# Substitutions in an antibody Fv against a YlxR domain-containing protein

The target was a YlxR domain-containing protein from Chloroflexota.

Target sequence: MPKKGQIIRVKRQPQRTCVGCKQVEGKRTLIRVVRRPDGIVEVDPTGRKAGRGAYVHQSLDCIEQAIASNALSRSLKANIGEEVISELRNLASSEDSEET

Starting Fv, with the heavy chain (HC) and light chain (LC) each numbered sequentially: VH: EVQLQQSGPELVQPGASVKISCKTSGYTFTAFNIHWVKQSHGKSLEWIGGIYPALGKTSYKQSFKDKATLTVDKSSSTAYMELNSLTSEDSAVYYCATGNGLYWGQGTLVTVSA VL: DILLTQSPAILSVSPGERVSFSCRASQSVDDDLHWFQQRINGSPRLLIEYADLRASGIPSRFSGSGSGTDFTLTINSVESEDIADYYCQQRRNSPYTFGSGTKLEIK

Here is the predicted structure of the unmutated complex.
């Protein structure tokens, strides 16, 4: 694959819409979920993995809304496995438990 | 291994109600929506509605809003569909499905006879 | 409601032949079109999700293509175990809907 044609990591980055709540916010952490070119769907902690991305706030409310509406799957055009769901929930719980 | 085990066949009179169970195992019950599908003899599949177990949120095809009620019991990882005011047109096999269509129950035959 | 029209109603082929199933939507469903197999007395089995993604455990002889309104399921080389009814389903708009099905027969 020629790497010159892969500019997808820059797609729509200035306006990051949470697929759970449908809002664009600059202050809350977004989690990127990516469908890689090989079809595998995973959480992308670096934000730099190649593939089609979808974003959800690192909050349990947004993650549960995204699951209920199937918004992640629709945005990625691929089904989300239970391992990804579990990882998203764990990340939301980590954010909630980090109080300073 | 994921399994969806549905309750057994029902033979009921018109006007009665029936409650079909769908006991799940082998996956995280709250990870997926659960959908219910009707298949009349010799006919295609018809989506009835779905429920999101983590929140209890439901959606229904309009024609089933007054016919079907979807619930879950998270403690037993079981989904339920209640069909009320049964008529012969409700005679069908009913399926539960989850995992975005990857996992299906074995079906529950409901026969409504006068 | 989005109508899914499957054609033909019956396909009759010999083992080893290539067969294609057609599904046409009354309006665009983007890629939110899925294919199921149902053997006699069996539950539906997911074959293809999102138009072209083979579900886990599905043999490579099954493939899907299309987007928008016109979709195709293909079995590259039919085997006797493929005798079944085949349904398309859209999940783009509520209510979710299924096609009327295509029955595959082996000559």
């Amino acid at each position: 694959m020629p790497k010159k044609g892969q500019i997808i990591r820059v797609k729509r980055q200035p306006q990051r819409t949470c697929v759970g709540c449908k809002q664009v916010e600059g202050k809350r952490t977004l989690i990127r979920v990516v469908r890689r070119p090989d079809g595998i769907v995973e959480v992308d902690p670096t934000g730099r993995k190649a593939g089609r991305g979808a974003y959800v706030h690192q909050s349990l409310d947004c993650i549960e809304q995204a699951i209920a509406s199937n918004a992640l799957s629709r945005s990625l055009k691929a089904n989300i496995g239970e391992e990804v769901i579990s990882e998203l929930r764990n990340l939301a719980s980590s954010e909630d438990s980090e109080e300073t | 291994e994921v399994q969806l085990q549905q309750s057994g066949p029902e033979l009921v009179q018109p006007g009665a109600s029936v409650k079909i169970s769908c006991k799940t195992s082998g996956y995280t019950f709250t990870a997926f929506n659960i959908h219910w599908v009707k298949q009349s003899h010799g006919k295609s599949l018809e989506w009835i509605g779905g429920i999101y177990p983590a929140l209890g949120k439901t959606s229904y095809k309009q024609s089933f809003k007054d016919k079907a009620t979807l619930t879950v019991d998270k403690s037993s990882s079981t989904a339920y569909m209640e069909l009320n005011s049964l008529t012969s047109e409700d005679s069908a096999v009913y399926y539960c499905a989850t995992g975005n269509g990857l996992y299906w129950g074995q079906g529950t035959l409901v026969t409504v006879s006068a | 409601d989005i109508l899914l029209t499957q054609s033909p109603a019956i396909l009759s082929v010999s083992p080893g032949e290539r067969v294609s199933f057609s599904c046409r939507a009354s309006q665009s469903v983007d890629d939110d079109l899925h294919w199921f197999q149902q053997r006699i007395n069996g539950s539906p089995r997911l074959l293809i999700e999102y138009a072209d993604l083979r579900a886990s455990g599905i043999p490579s002889r099954f493939s899907g293509s299309g987007s928008g309104t016109d979709f195709t399921l293909t079995i590259n080389s039919v085997e006797s175990e493929d005798i079944a009814d085949y349904y398309c389903q859209q999940r783009r708009n509520s209510p979710y809907t299924f096609g009327s099905g295509t029955k595959l027969e082996i000559k």

Every structure and every verdict on binding here was computed, and none was measured.

## 1. HC Y52V

The first mutant put valine in place of tyrosine in CDR-H2, and it ranked far worse than the starting Fv, which remained the working design. HC Y52 had hydrogen-bonded to target E64 and R89 while lying against the helical target residues E64, I67 and A68. With valine, the complex could not be modelled reliably. A short, branched side chain with no hydroxyl probably could neither cover that surface nor reach those polar partners.

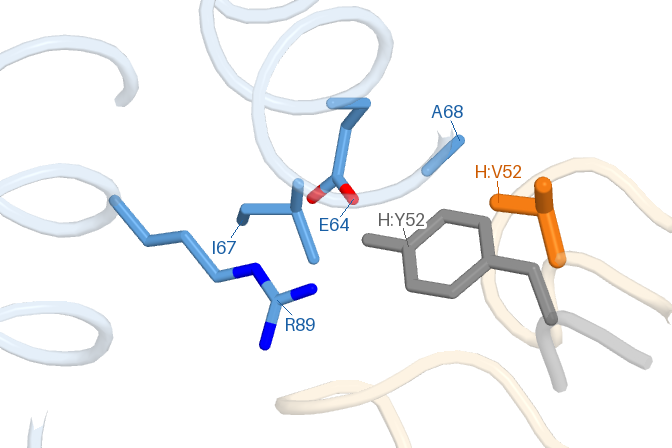
HC Y52V beside target E64, I67, A68 and R89, with the old side chain in gray, the new one in orange and the target residues in blue. These views use one predicted model apiece and draw its polar contacts as dashes; some don't hold up in repeat predictions, and the text doesn't count them.

## 2. HC Y52L and HC N100V

Pairing HC Y52L with HC N100V in CDR-H3 brought a large predicted loss. Leucine lacked the tyrosine's ring and hydroxyl, while valine replaced an asparagine that had rested on N79 in a target loop. Both sites lost polar groups, but with no trustworthy pose, this mutant alone could not show which substitution mattered.

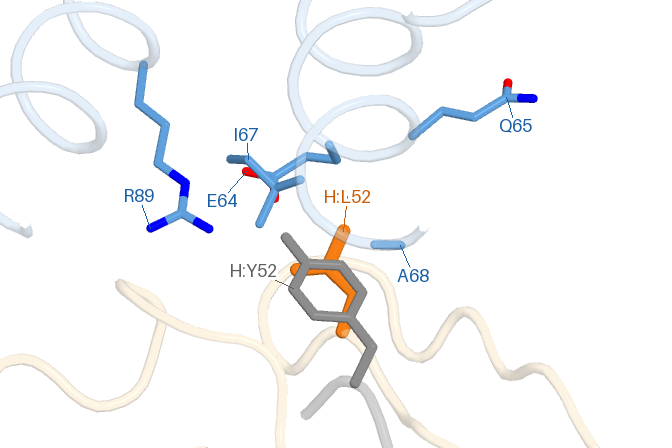
HC Y52L with target E64, Q65, I67, A68 and R89.

## 3. HC L55F

With HC L55F in CDR-H2, the mutant scored about level with the working design and was not kept. Leucine had only grazed target E64, whereas the larger phenylalanine settled against it. Extra nonpolar contact with a charged residue apparently offered little.

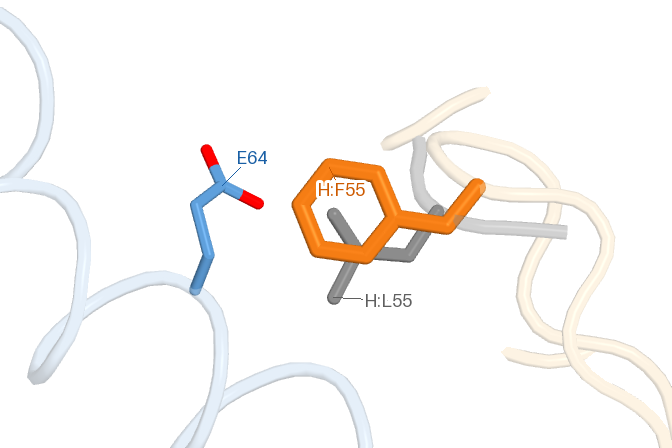
HC L55F next to target E64.

## 4. HC N33G

The CDR-H1 substitution HC N33G scored far below the working design. The asparagine had hydrogen-bonded to the backbone of target I67 and A68, and without it no dependable pose emerged. Glycine has no side chain to make such bonds, and it also makes a loop more flexible. Either effect could have contributed.

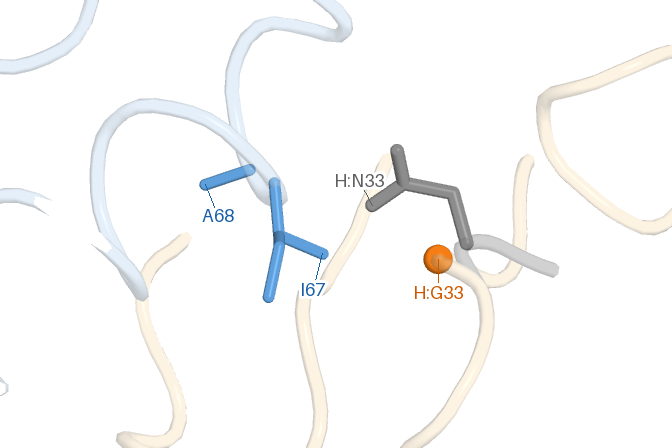
HC N33G alongside target I67 and A68.

## 5. HC Y52W and LC E49Y

This mutant combined HC Y52W with the framework substitution LC E49Y, and it ranked far worse. LC E49 had lain against target N79 and hydrogen-bonded to it, but the new pose was too uncertain to interpret. Tryptophan kept an aromatic ring at HC 52, though it is bulkier than tyrosine and holds its hydrogen-bond donor elsewhere. The loss could have come from either chain or from both.

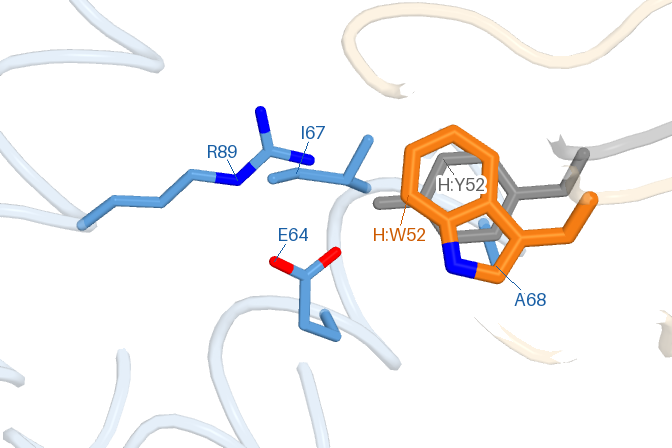
HC Y52W among target E64, I67, A68 and R89.

## 6. HC F32M

HC F32M, in CDR-H1, left the ranking essentially unchanged and was set aside. Phenylalanine had leaned on target E82, while methionine found no lasting partner. Elsewhere, HC N100 gained a hydrogen bond to target N70, both HC N100 and LC E49 stopped packing against target N79, and LC D32 lost its salt bridge to target R74. The lost contacts may have been dispensable, or the new bond may have offset them.

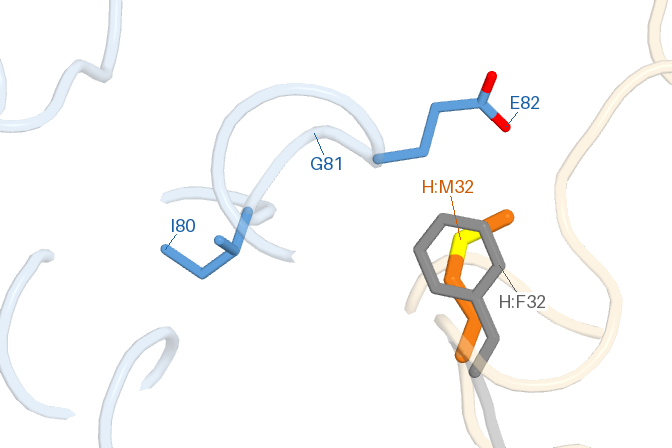
HC F32M near target I80, G81 and E82.

## 7. HC Y52D

A large predicted loss followed from HC Y52D. The Fv could no longer be placed on the target with confidence. Aspartate can accept hydrogen bonds, but it was probably too short to replace the tyrosine over target I67 and A68. Its negative charge might have suited target R89, yet it would also have been close to the acidic target E64.

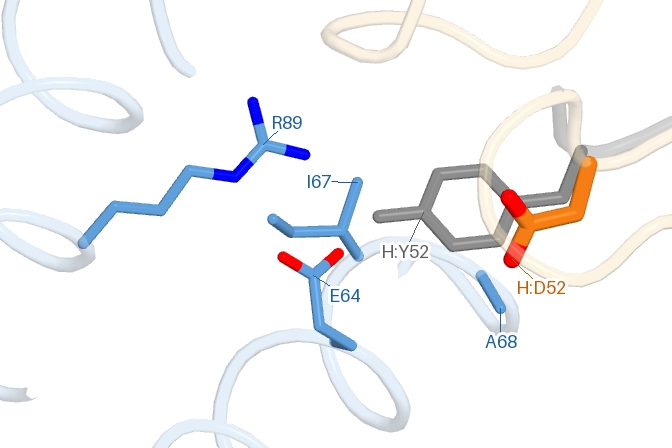
HC Y52D laid onto the earlier design's pose, with target E64, I67, A68 and R89.

## 8. HC Y27H and HC N100S

Together, HC Y27H in CDR-H1 and HC N100S in CDR-H3 scored far below the working design. HC Y27 had made only glancing contact with target E82, and HC N100 had sat against target N79. No reliable model showed what the replacements did. Serine may have been too small, or histidine may have unsettled CDR-H1, and the two effects could not be separated.

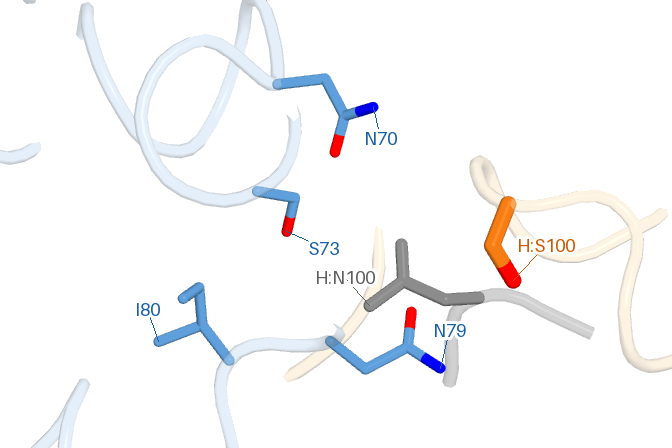
HC N100S with target N70, S73, N79 and I80.

## 9. LC D52E

LC D52E, in CDR-L2, gave a predicted gain, and this mutant became the working design. Neither the aspartate nor the glutamate held a consistent contact with the target. The substitution kept the negative charge and lengthened the side chain by one methylene group, but the contacts did not explain why that helped.

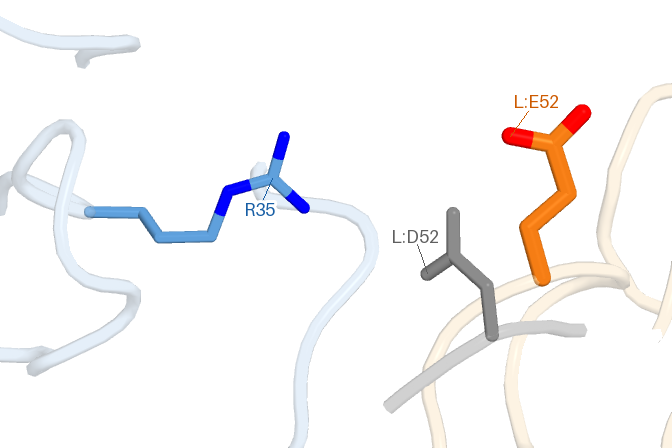
LC D52E and target R35.

## 10. HC A31V

Adding HC A31V in CDR-H1 produced no clear predicted gain or loss, so the working design stayed as it was. Alanine had touched target E82, and valine reached target I85 as well. Valine against isoleucine is a reasonable hydrophobic match, but the added contact seemed too minor to count on its own.

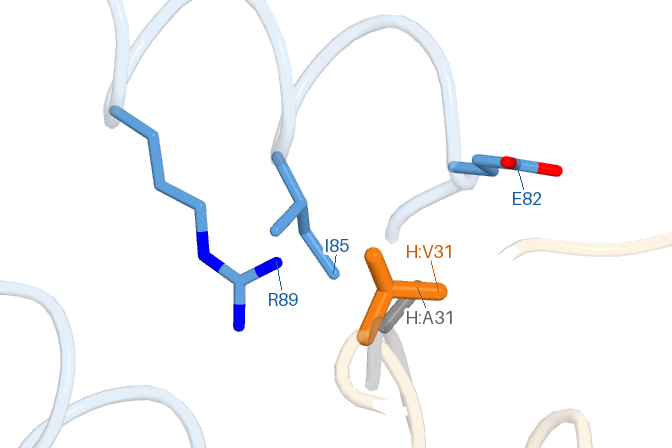
HC A31V beside target E82, I85 and R89.

## 11. HC G99Q

The CDR-H3 mutant HC G99Q ranked about the same as the working design and was not carried forward. Glycine had made no stable contact, whereas glutamine extended to target N70. LC Y50 traded its packing against target S73 for a hydrogen bond to it, HC N33 lost its bond to the backbone of target I67, and LC E49 no longer packed against target N79. These shifts may have roughly cancelled.

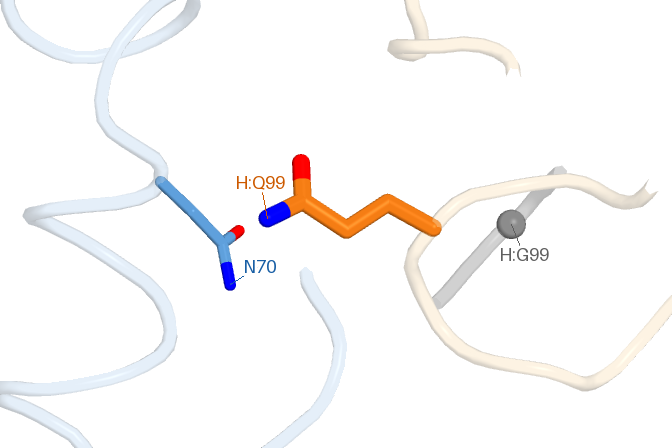
HC G99Q with target N70, the old binder laid onto the new pose.

## 12. HC A31V and HC G99Q

Combined, HC A31V and HC G99Q scored on a par with the working design, and the pair was not adopted. Valine again met target E82 and I85, and glutamine again met target N70. LC Y50 made the same switch to a hydrogen bond with target S73, while LC L53 came away from target A78. New contacts once more arrived with losses elsewhere.

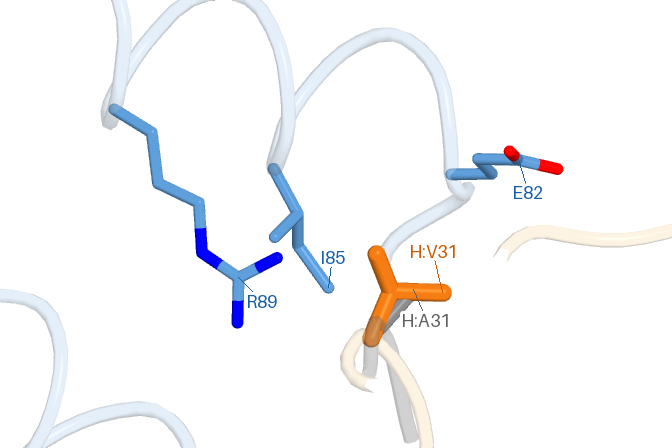
HC A31V in the double mutant, with target E82, I85 and R89.

## 13. HC Y27W and HC Y52R

The mutant carrying HC Y27W and HC Y52R ranked far worse. It replaced both the tyrosine that brushed target E82 and the one that bridged target E64 and R89, and it yielded no credible pose. Arginine could in principle pair with target E64, but it lacks the ring and might be repelled by target R89. The earlier results made HC 52 the likelier cause, although the tryptophan was not tested alone.

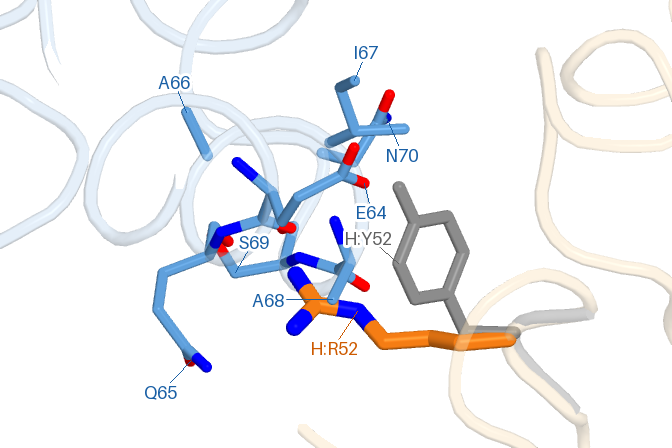
HC Y52R laid onto the earlier design's pose, with target E64, Q65, A66, I67, A68, S69 and N70.

## 14. HC Y52L

By itself, HC Y52L caused a large predicted loss. The pose was again uncertain, even though HC N100, altered in mutant 2, was intact here. Hydrophobic bulk thus appeared insufficient at HC 52. The site seemed to need tyrosine's particular combination of a flat ring for target I67 and A68 and a hydroxyl within reach of target E64 and R89.

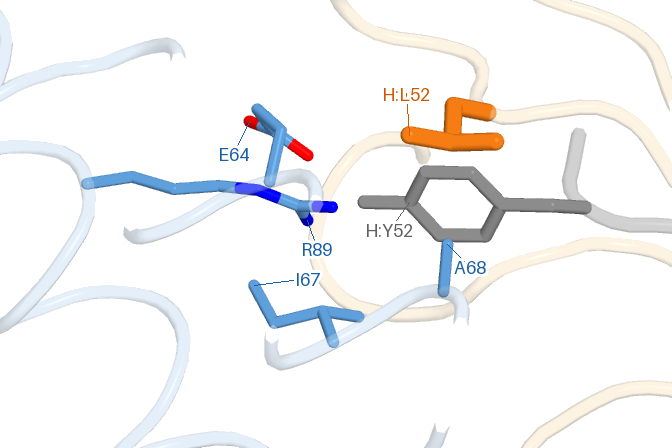
HC Y52L with target E64, I67, A68 and R89.

## 15. HC A31V and LC D31G

HC A31V together with LC D31G in CDR-L1 scored above the working design, and both substitutions were kept. Valine covered target E82 and I85 as before. LC D31 had lain against target K77 and formed a salt bridge with it, while glycine made no persistent contact.

Because HC A31V alone had been neutral on the same background, the gain probably depended on LC D31G, by itself or in concert with the valine. Losing a salt bridge did not explain it. In this model, however, the neighboring LC D30 paired with target K77, so glycine may have let the loop adjust or eased repulsion within a run of aspartates.

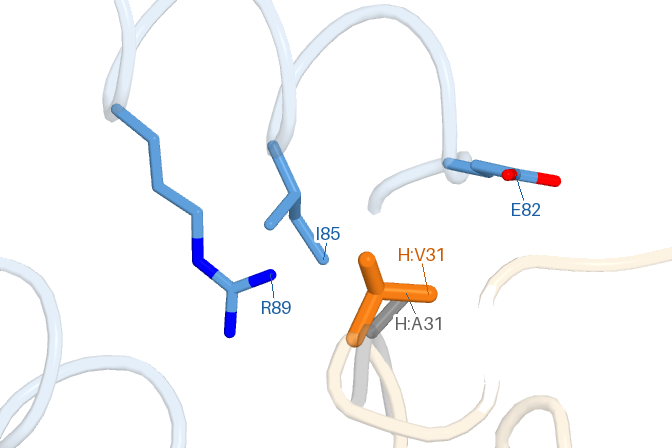
HC A31V shown against target E82, I85 and R89.

## The final design

Mutant 15 was the best design overall, carrying HC A31V, LC D31G and LC D52E. It ranked far better than the starting Fv, and its interface was predicted with moderate confidence.

Final sequence: VH: EVQLQQSGPELVQPGASVKISCKTSGYTFTVFNIHWVKQSHGKSLEWIGGIYPALGKTSYKQSFKDKATLTVDKSSSTAYMELNSLTSEDSAVYYCATGNGLYWGQGTLVTVSA VL: DILLTQSPAILSVSPGERVSFSCRASQSVDGDLHWFQQRINGSPRLLIEYAELRASGIPSRFSGSGSGTDFTLTINSVESEDIADYYCQQRRNSPYTFGSGTKLEIK

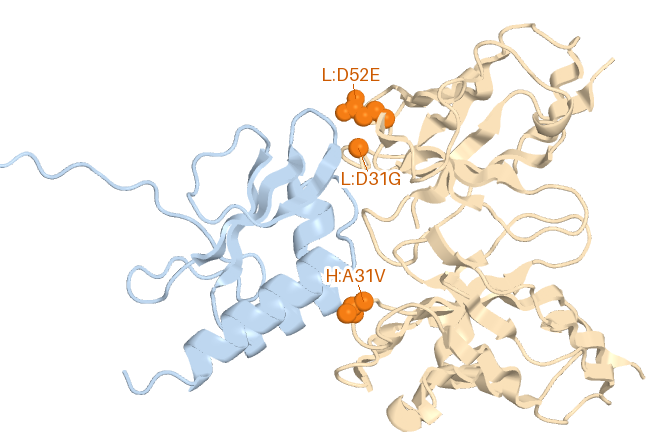
The whole final complex, with the target in pale blue, the binder in pale orange and the side chains that differ from the start as orange spheres.

## What this target wants from a binder

The predictions most clearly favored tyrosine at HC 52, covering target E64, I67 and A68 and hydrogen-bonding to target E64 and R89, and asparagine at HC 33, bonding to the backbone of the same helix. Nearby, HC T28 and T30 supplied hydrogen bonds to target E82 and R89, though neither was varied. HC 31 and 32, facing target E82 and I85, tolerated the nonpolar alternatives tried.

The rest of the modelled interface was more polar, and its residues were less directly tested. HC N100 and LC E49 hydrogen-bonded to target N79, while LC Y50 spread over target S73, R74, K77 and A78. The acidic LC D30 and D32 met target K77 and R74, respectively. The best-ranked design also had glycine at LC 31 and glutamate at LC 52, although neither kept hold of the target.

The predictions argued against valine, leucine or aspartate at HC 52 and against glycine at HC 33. Tryptophan or arginine at HC 52, and substitutions at HC Y27, HC N100 or LC E49, also looked risky, but were seen only in pairs. Simply adding contact through larger side chains at HC 31, 55 or 99 brought no predicted gain on its own.